# Mutational analysis of a nanobody against a VapC family toxin

The target is a VapC family toxin from a type II toxin-antitoxin system of Mesorhizobium. The nanobody is modelled against a site formed largely by loops near the toxin's C-terminus.

Target sequence: MYLLDTSIVSDVQRRLPKPTAWLASVDPASINLSVITLGEIERGSPSCTRSIPERGMRLDLWLRELRRDNADRILAVTEDVALSWGRISAGRTRGSADMLIAATAVVHDLILVTRNVADFDETGVTVLNPWTI

Starting nanobody: DVQLVESGGGLVQPGGSLRLSCAASGFTFSTFVMGWFRQAPGKEREFIGAITPKRNRTFYAVSEKGRFTISRDNSKNTLYLQMNSLRPEDTAVYYCAANEKNRVNGDSFDYWGQGTLVTVSS

The predicted pose of the binder on its target:
Amino acid sequence: MYLLDTSIVSDVQRRLPKPTAWLASVDPASINLSVITLGEIERGSPSCTRSIPERGMRLDLWLRELRRDNADRILAVTEDVALSWGRISAGRTRGSADMLIAATAVVHDLILVTRNVADFDETGVTVLNPWTI
Amino acid sequence: DVQLVESGGGLVQPGGSLRLSCAASGFTFSTFVMGWFRQAPGKEREFIGAITPKRNRTFYAVSEKGRFTISRDNSKNTLYLQMNSLRPEDTAVYYCAANEKNRVNGDSFDYWGQGTLVTVSS
């Protein structure tokens, strides 16, 4: 079972070859998303829409399809996730969004799919980089 | 020091089955990602798959065709590879590997055993 980090979701949205091929090779039911990733994509949408309106519209549509197709596998920041986040983040300067996603993966015992594997060292999360398969 | 010792290799007929074992010592086995590789004569080392330290989540290389099963027994510090429907093309030295960084990519393994030879022939 997998949890996609935000960068991999973006890579797939842009149809980049290796992450897209990897995603096609796995059971769609094994793919989970964090609510944090949805928020990060939504935060980026206004800037994209102002710069390239057609791209912004495709991103919005794609996000709606992603949410619909994965509705039962979009994982919330629960109390357990927040507590895990606190433990993972103690004494560290890593970004809060990345650590919330890592905490989600730890709590649900998921393999975190990310390009930036080193960012998750010492979190206890198992990581896979689809770019270096 | 980390030690990985493979066993269970040998000669097997095509269509047969073989179970390889990897005995691990010198580290906390239950916290490492474990993996299997093989190297056929004259070829590069090939990643077979990996297994996570908890819940026995397995990841297999894209080229894996479903004949091999990776498992682990943390109480015995042992990694296993069950190979079924063996073919002459499976003839190789099989290696056990480990990494502490919780990565399942084939290029992430730091510790290696010496290998066990599997020969598939009539």

Numbering is sequential along each chain, and residues belong to the nanobody unless labelled as the target's. Initially, CDR2 faces target D109, while CDR3 runs along the backbone of target V127 to N129. Every binding outcome is inferred from predicted structures, and nothing is measured. Each variant derives from the template, the best design so far.

## R57->S, R103->Y and N105->T

R57 and R103 form salt bridges with target D109 and D121, respectively, and N105 hydrogen-bonds to target N129 and T132. The variant replacing all three is predicted to bind far worse. It has no reliable pose, plausibly because several polar anchors change together.

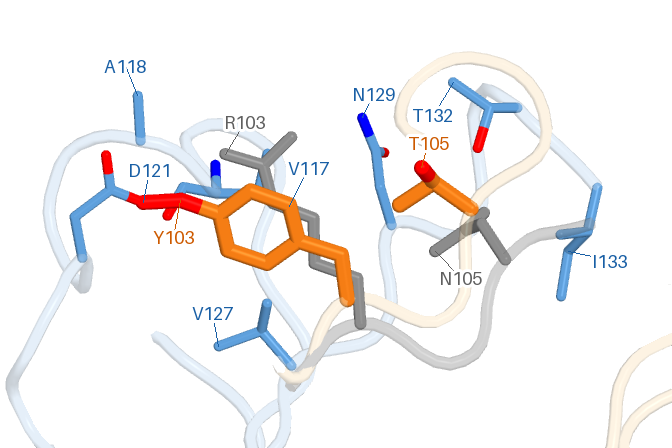
R103->Y and N105->T near target D121, N129 and T132, with old side chains gray, new ones orange and target residues blue. The close-ups each come from a single predicted structure, whose polar contacts are dashed; only those that persist from model to model count as bonds in the text.

## V33->Y and R55->K

V33 in CDR1 has no consistent target contact, whereas R55 in CDR2 forms a salt bridge with target D109. The predicted interaction suffers when both are mutated. The pose is uncertain, and since lysine keeps the charge, its shorter reach or the tyrosine's bulk may be responsible.

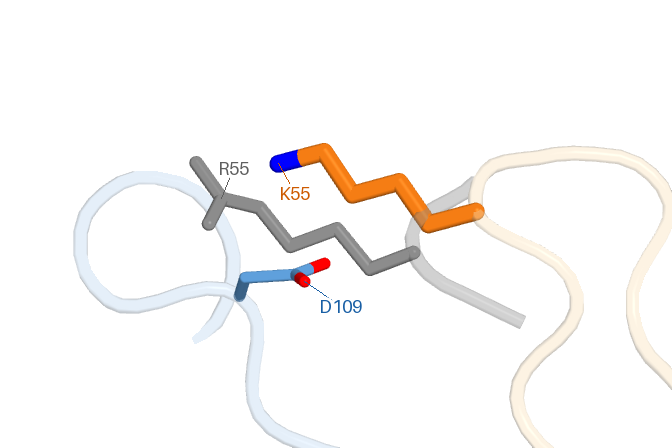
R55->K beside target D109.

## N105->H

N105 rests against target L128 and N129, hydrogen-bonding to the latter's backbone and to target T132. With N105->H applied, predicted binding is greatly reduced. No dependable pose emerges, and the larger ring probably cannot reproduce the small amide's bonding geometry.

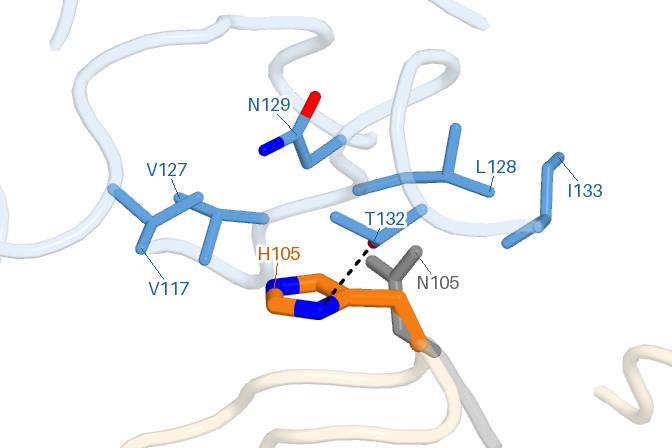
N105->H near target L128, N129 and T132.

## R57->Y, R103->S and D107->N

Both arginines pair with target aspartates, while D107 in CDR3 only grazes target T132. Benchmarked against the template, this variant ranks lower for predicted binding. Its placement is unresolved, but neither tyrosine nor serine can form a salt bridge, which may explain the decline.

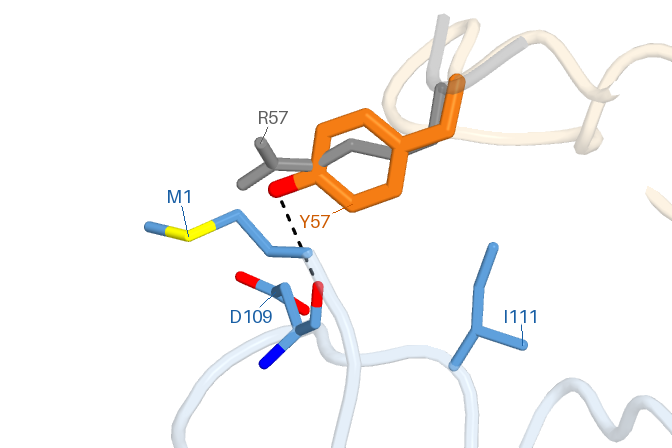
R57->Y near target M1, D109 and I111.

## V33->H, R57->E and N105->L

V33 lacks a steady partner, R57 pairs with target D109, and N105 bonds to target N129 and T132. In predicted binding, the variant is severely impaired. It cannot be placed with confidence. The leucine side chain cannot hydrogen-bond, and glutamate may repel target D109.

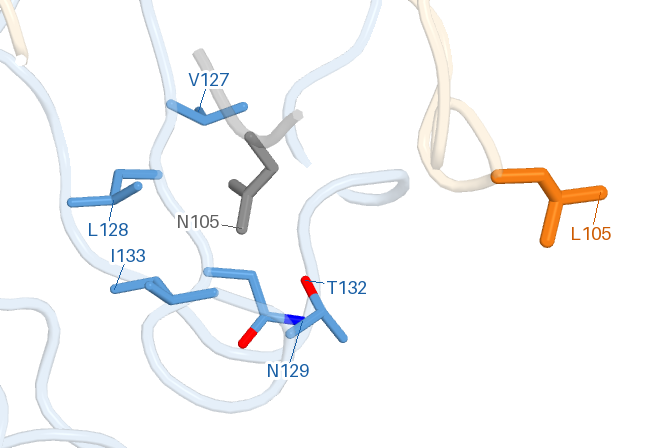
N105->L, laid onto the template's pose, near target N129 and T132.

## N105->Q

This mutation keeps the amide that bonds to target N129 and T132 but extends it by one methylene. Evaluated computationally, it hurts binding greatly. The pose is again unreliable, suggesting that this position depends on side-chain length as well as polarity.

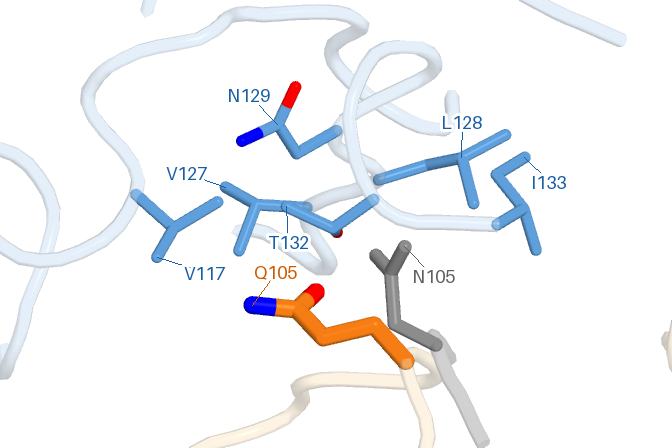
N105->Q near target L128, N129 and T132.

## N56->G and R57->S

In CDR2, N56 makes no lasting contact, and R57 pairs with target D109. The variant is predicted to bind better and becomes the template. S57 only brushes target D109 and I111, and G56 has no steady partner, but F59 gains packing against target I133. The salt bridge thus appears dispensable, and smaller residues may let the loop settle more favorably.

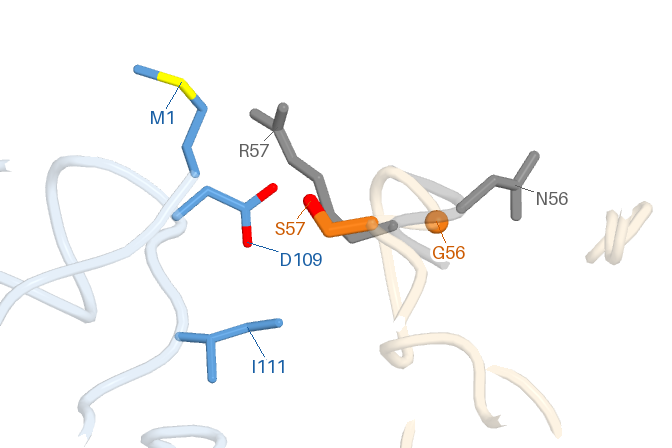
N56->G and R57->S near target M1, D109 and I111.

## V33->T, N102->T and V104->Y

V33 now grazes target T126. N102 and V104 make backbone-to-backbone hydrogen bonds with target V127, and V104 also lies against target L128. The modelled interaction suffers badly in this variant. No clear pose results; tyrosine may crowd the paired backbones, although either threonine could contribute.

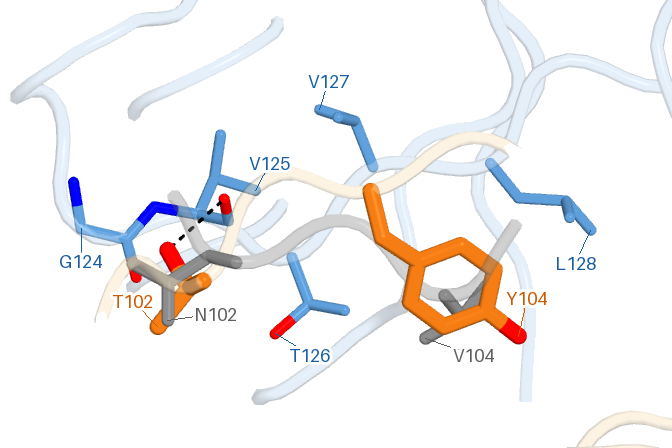
N102->T and V104->Y along target G124 to L128.

## T52->Q and S57->G

T52 in CDR2 sits against target I111 and T126, while S57 lightly contacts target D109 and I111. With both mutations applied, predicted binding is roughly maintained, and the template stays. Q52 keeps the same packing and G57 loses only marginal contacts, which probably explains the tolerance.

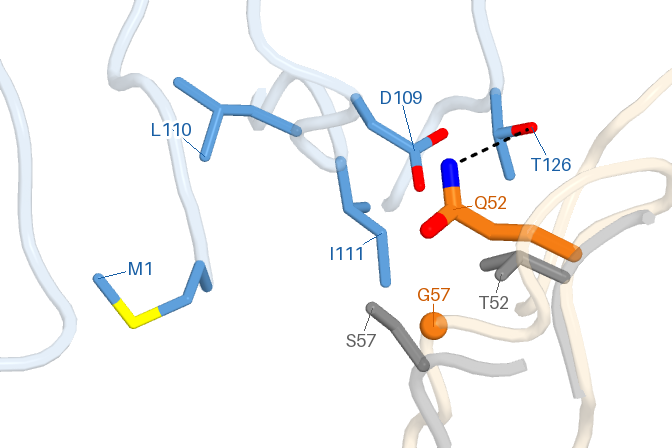
T52->Q and S57->G near target D109, I111 and T126.

## N102->L

N102 in CDR3 engages target V127 through its backbone. Benchmarked against the template, the leucine variant ranks higher for predicted binding and is carried forward. L102 retains the hydrogen bond and adds packing against target G124, V125 and T126. Its nonpolar side chain likely covers surface that asparagine leaves unused.

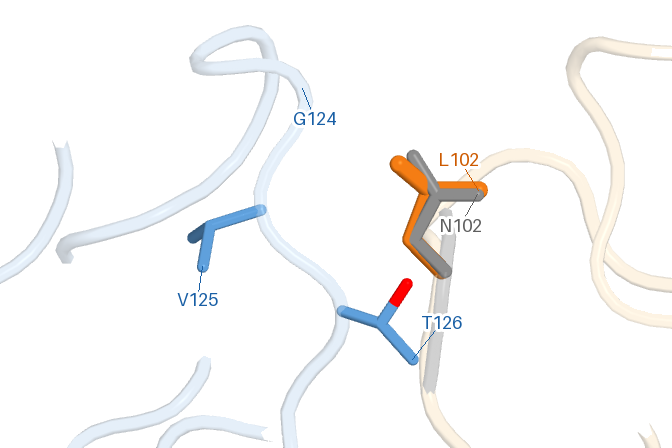
N102->L beside target G124, V125 and T126.

## T52->V, F59->D and L102->H

T52 contacts target I111 and T126, F59 covers target L128 and I133, and L102 lies along target G124 to T126. In computed binding, the variant is strongly impaired. Its pose is undetermined. Placing a charge against hydrophobic residues is a plausible cost, though no mutation is isolated.

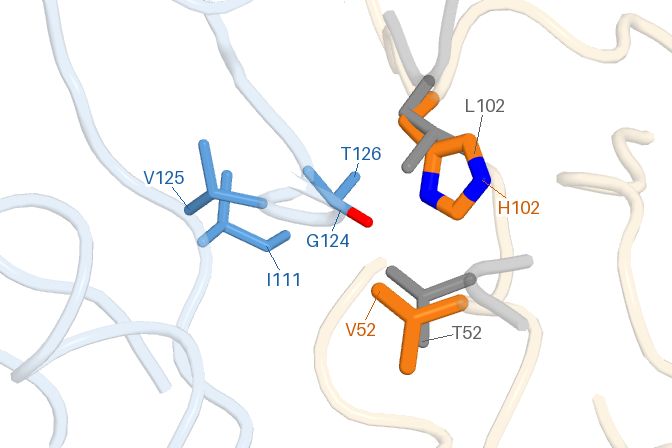
L102->H and T52->V near target I111 and G124 to T126.

## V33->L and V104->R

V33 skims target T126, while V104 bonds to target V127 and rests on target L128. Evaluated in the model, these mutations hurt binding severely. No trustworthy pose is obtained. A long, charged arginine may fit poorly on this nonpolar patch, although L33 could also interfere.

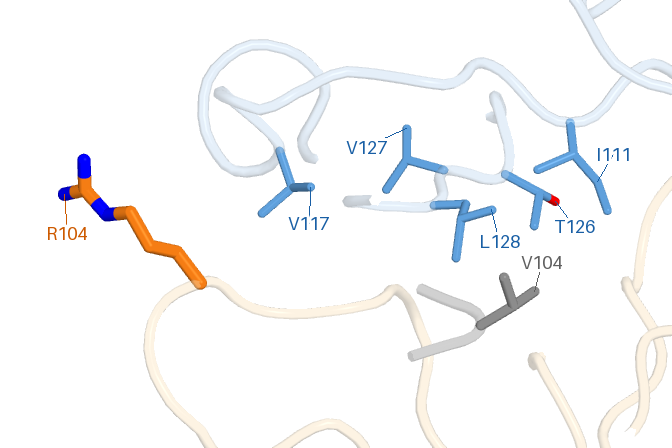
V104->R, laid onto the template's pose, near target I111, V127 and L128.

## R55->G, T58->A and S108->A

R55 forms a salt bridge with target D109, whereas T58 in CDR2 and S108 in CDR3 have no stable contacts. This variant is predicted to bind better and becomes the template.

G55 only grazes target D109, A58 brushes target M1, Y2 and I111, and A108 remains unengaged. Elsewhere, T52 and the G56 backbone gain hydrogen bonds to target D109, and S57 bonds to the backbone of target M1, although L102 loses its packing on target T126. Trimming CDR2 may allow a closer approach, exchanging a salt bridge for a hydrogen-bond network.

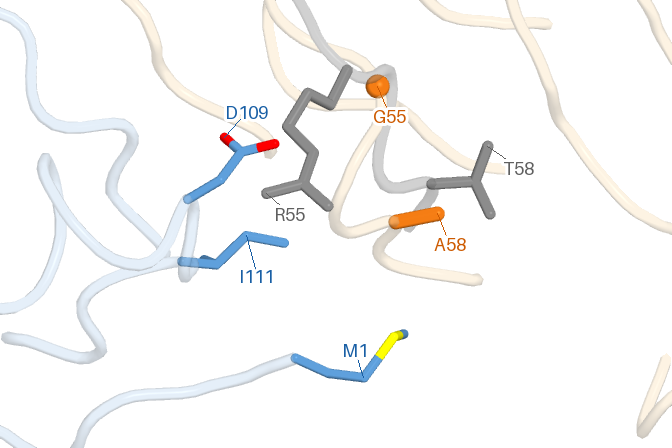
R55->G and T58->A near target M1, D109 and I111.

## P53->L, K54->S and L102->I

In CDR2, P53 lightly touches target T126, and K54 skims target V106 and D109. L102 lies against target G124 and V125. The predicted interaction suffers greatly on mutating all three. Without a reliable pose the cause is unclear, but losing proline may loosen CDR2, and isoleucine's branching near the backbone may disturb CDR3.

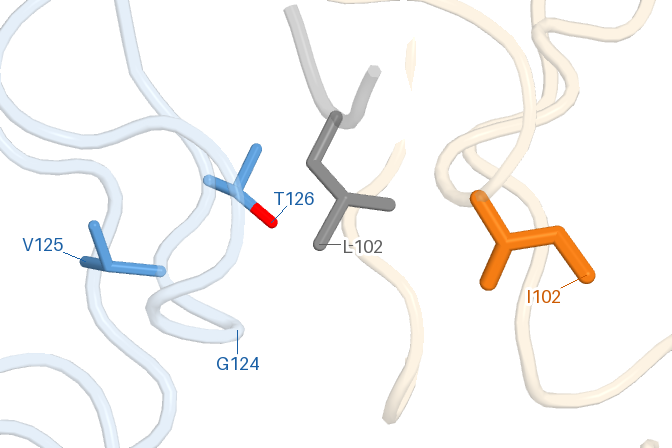
L102->I, laid onto the template's pose, beside target G124 to T126.

## G56->Y, L102->Y and R103->N

The G56 backbone bonds to target D109, L102 covers target G124 and V125, and R103 contacts target V117, D121 and V127. With these mutations applied, predicted binding is sharply reduced.

Y56 keeps its bond and adds packing on target M1, D109 and L110, while the K54 and G55 backbones also bond to target D109. However, Y102 retains only its backbone bond, N103 keeps only packing on target V127, and V104 loses contact with target I111. The CDR3 losses apparently outweigh the CDR2 gains.

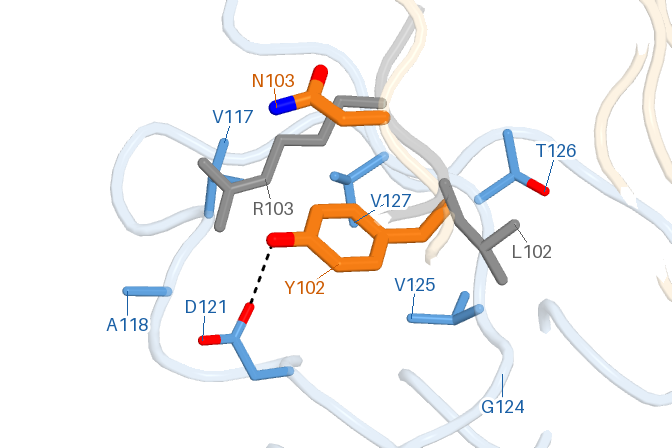
L102->Y and R103->N near target V117, D121 and G124 to V127.

## G56->A, R103->S and N105->G

G56 bonds to target D109, R103 pairs with target D121, and N105 bonds to target N129 and T132. Against the template, the variant ranks far lower for predicted binding. A56 preserves its bond and adds packing on target D109, but S103 and G105 merely graze target V127. Loss of the CDR3 side-chain anchors is the likely cause.

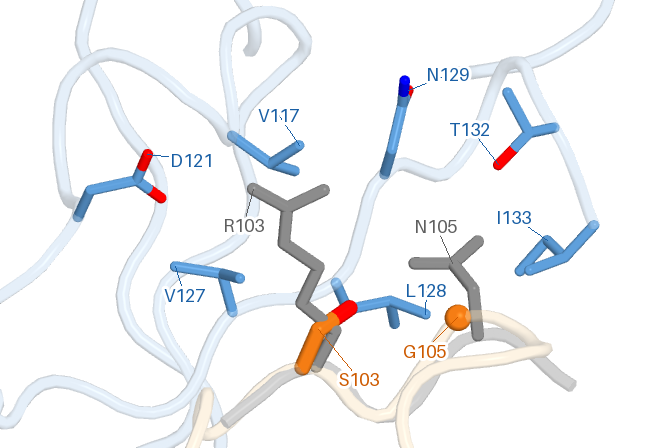
R103->S and N105->G near target D121, V127, N129 and T132.

## A58->I

A58 makes glancing contact with target M1, Y2 and I111. In predicted binding, the isoleucine variant is essentially unchanged, and alanine is retained. I58 touches the same residues just as lightly, while L102 regains packing on target T126. Position 58 seems peripheral enough to accommodate extra bulk.

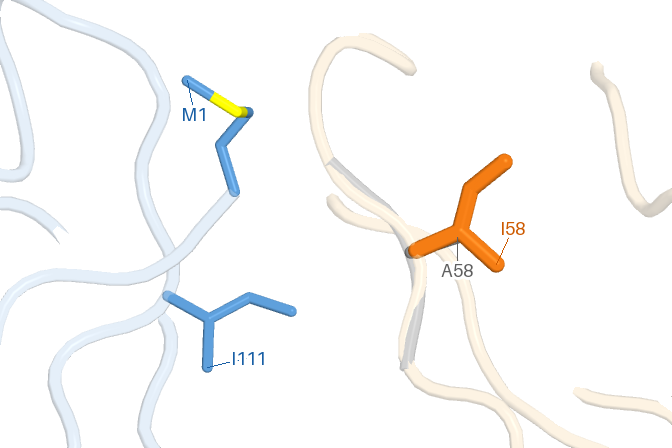
A58->I near target M1 and I111.

## F59->W and V104->Y

F59 rests on target Y2, L128 and I133, and V104 on target I111 and L128. Evaluated computationally, enlarging both hurts binding greatly. The variant has no convincing pose. Because both positions meet at target L128, larger side chains may compete for space.

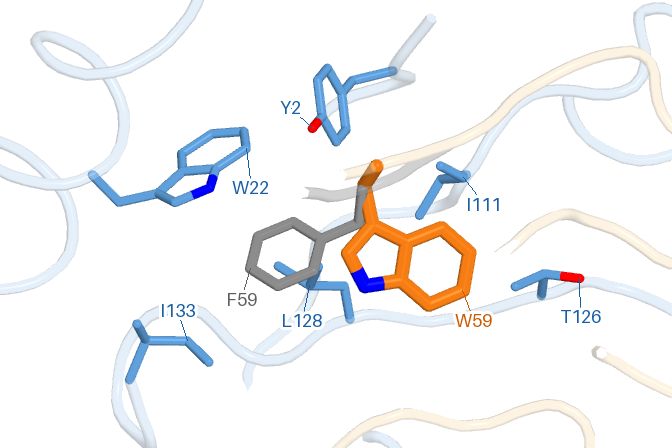
F59->W near target Y2, W22, L128 and I133.

## The final design and what the predictions favor

The best design combines R55->G, N56->G, R57->S, T58->A, N102->L and S108->A. It is predicted to bind far better than the start, with a confidently modelled interface.

Final nanobody: DVQLVESGGGLVQPGGSLRLSCAASGFTFSTFVMGWFRQAPGKEREFIGAITPKGGSAFYAVSEKGRFTISRDNSKNTLYLQMNSLRPEDTAVYYCAANEKLRVNGDAFDYWGQGTLVTVSS

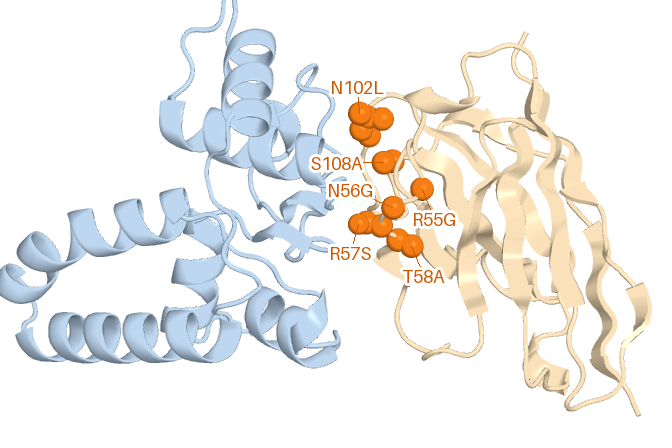
The final complex, with the target pale blue, the nanobody pale orange and side chains differing from the start as orange spheres.

The predictions favor a CDR3 that pairs its backbone with target V127 through positions 102 and 104. Around this pairing, they favor leucine at 102 against target G124 and V125, arginine at 103 for target D121, compact valine at 104 on target I111 and L128, and asparagine at 105 for target N129 and T132. Single mutations support the choices at 102 and 105, while the others rest on combined changes.

In CDR2, the predictions favor small residues at 55 to 57, with T52, G56 and S57 hydrogen-bonding around target D109 and M1, and phenylalanine at 59 on target Y2, L128 and I133. They argue against replacing N105 even conservatively, and against combinations that remove R103, enlarge V104 or put charge on the hydrophobic patch around target L128.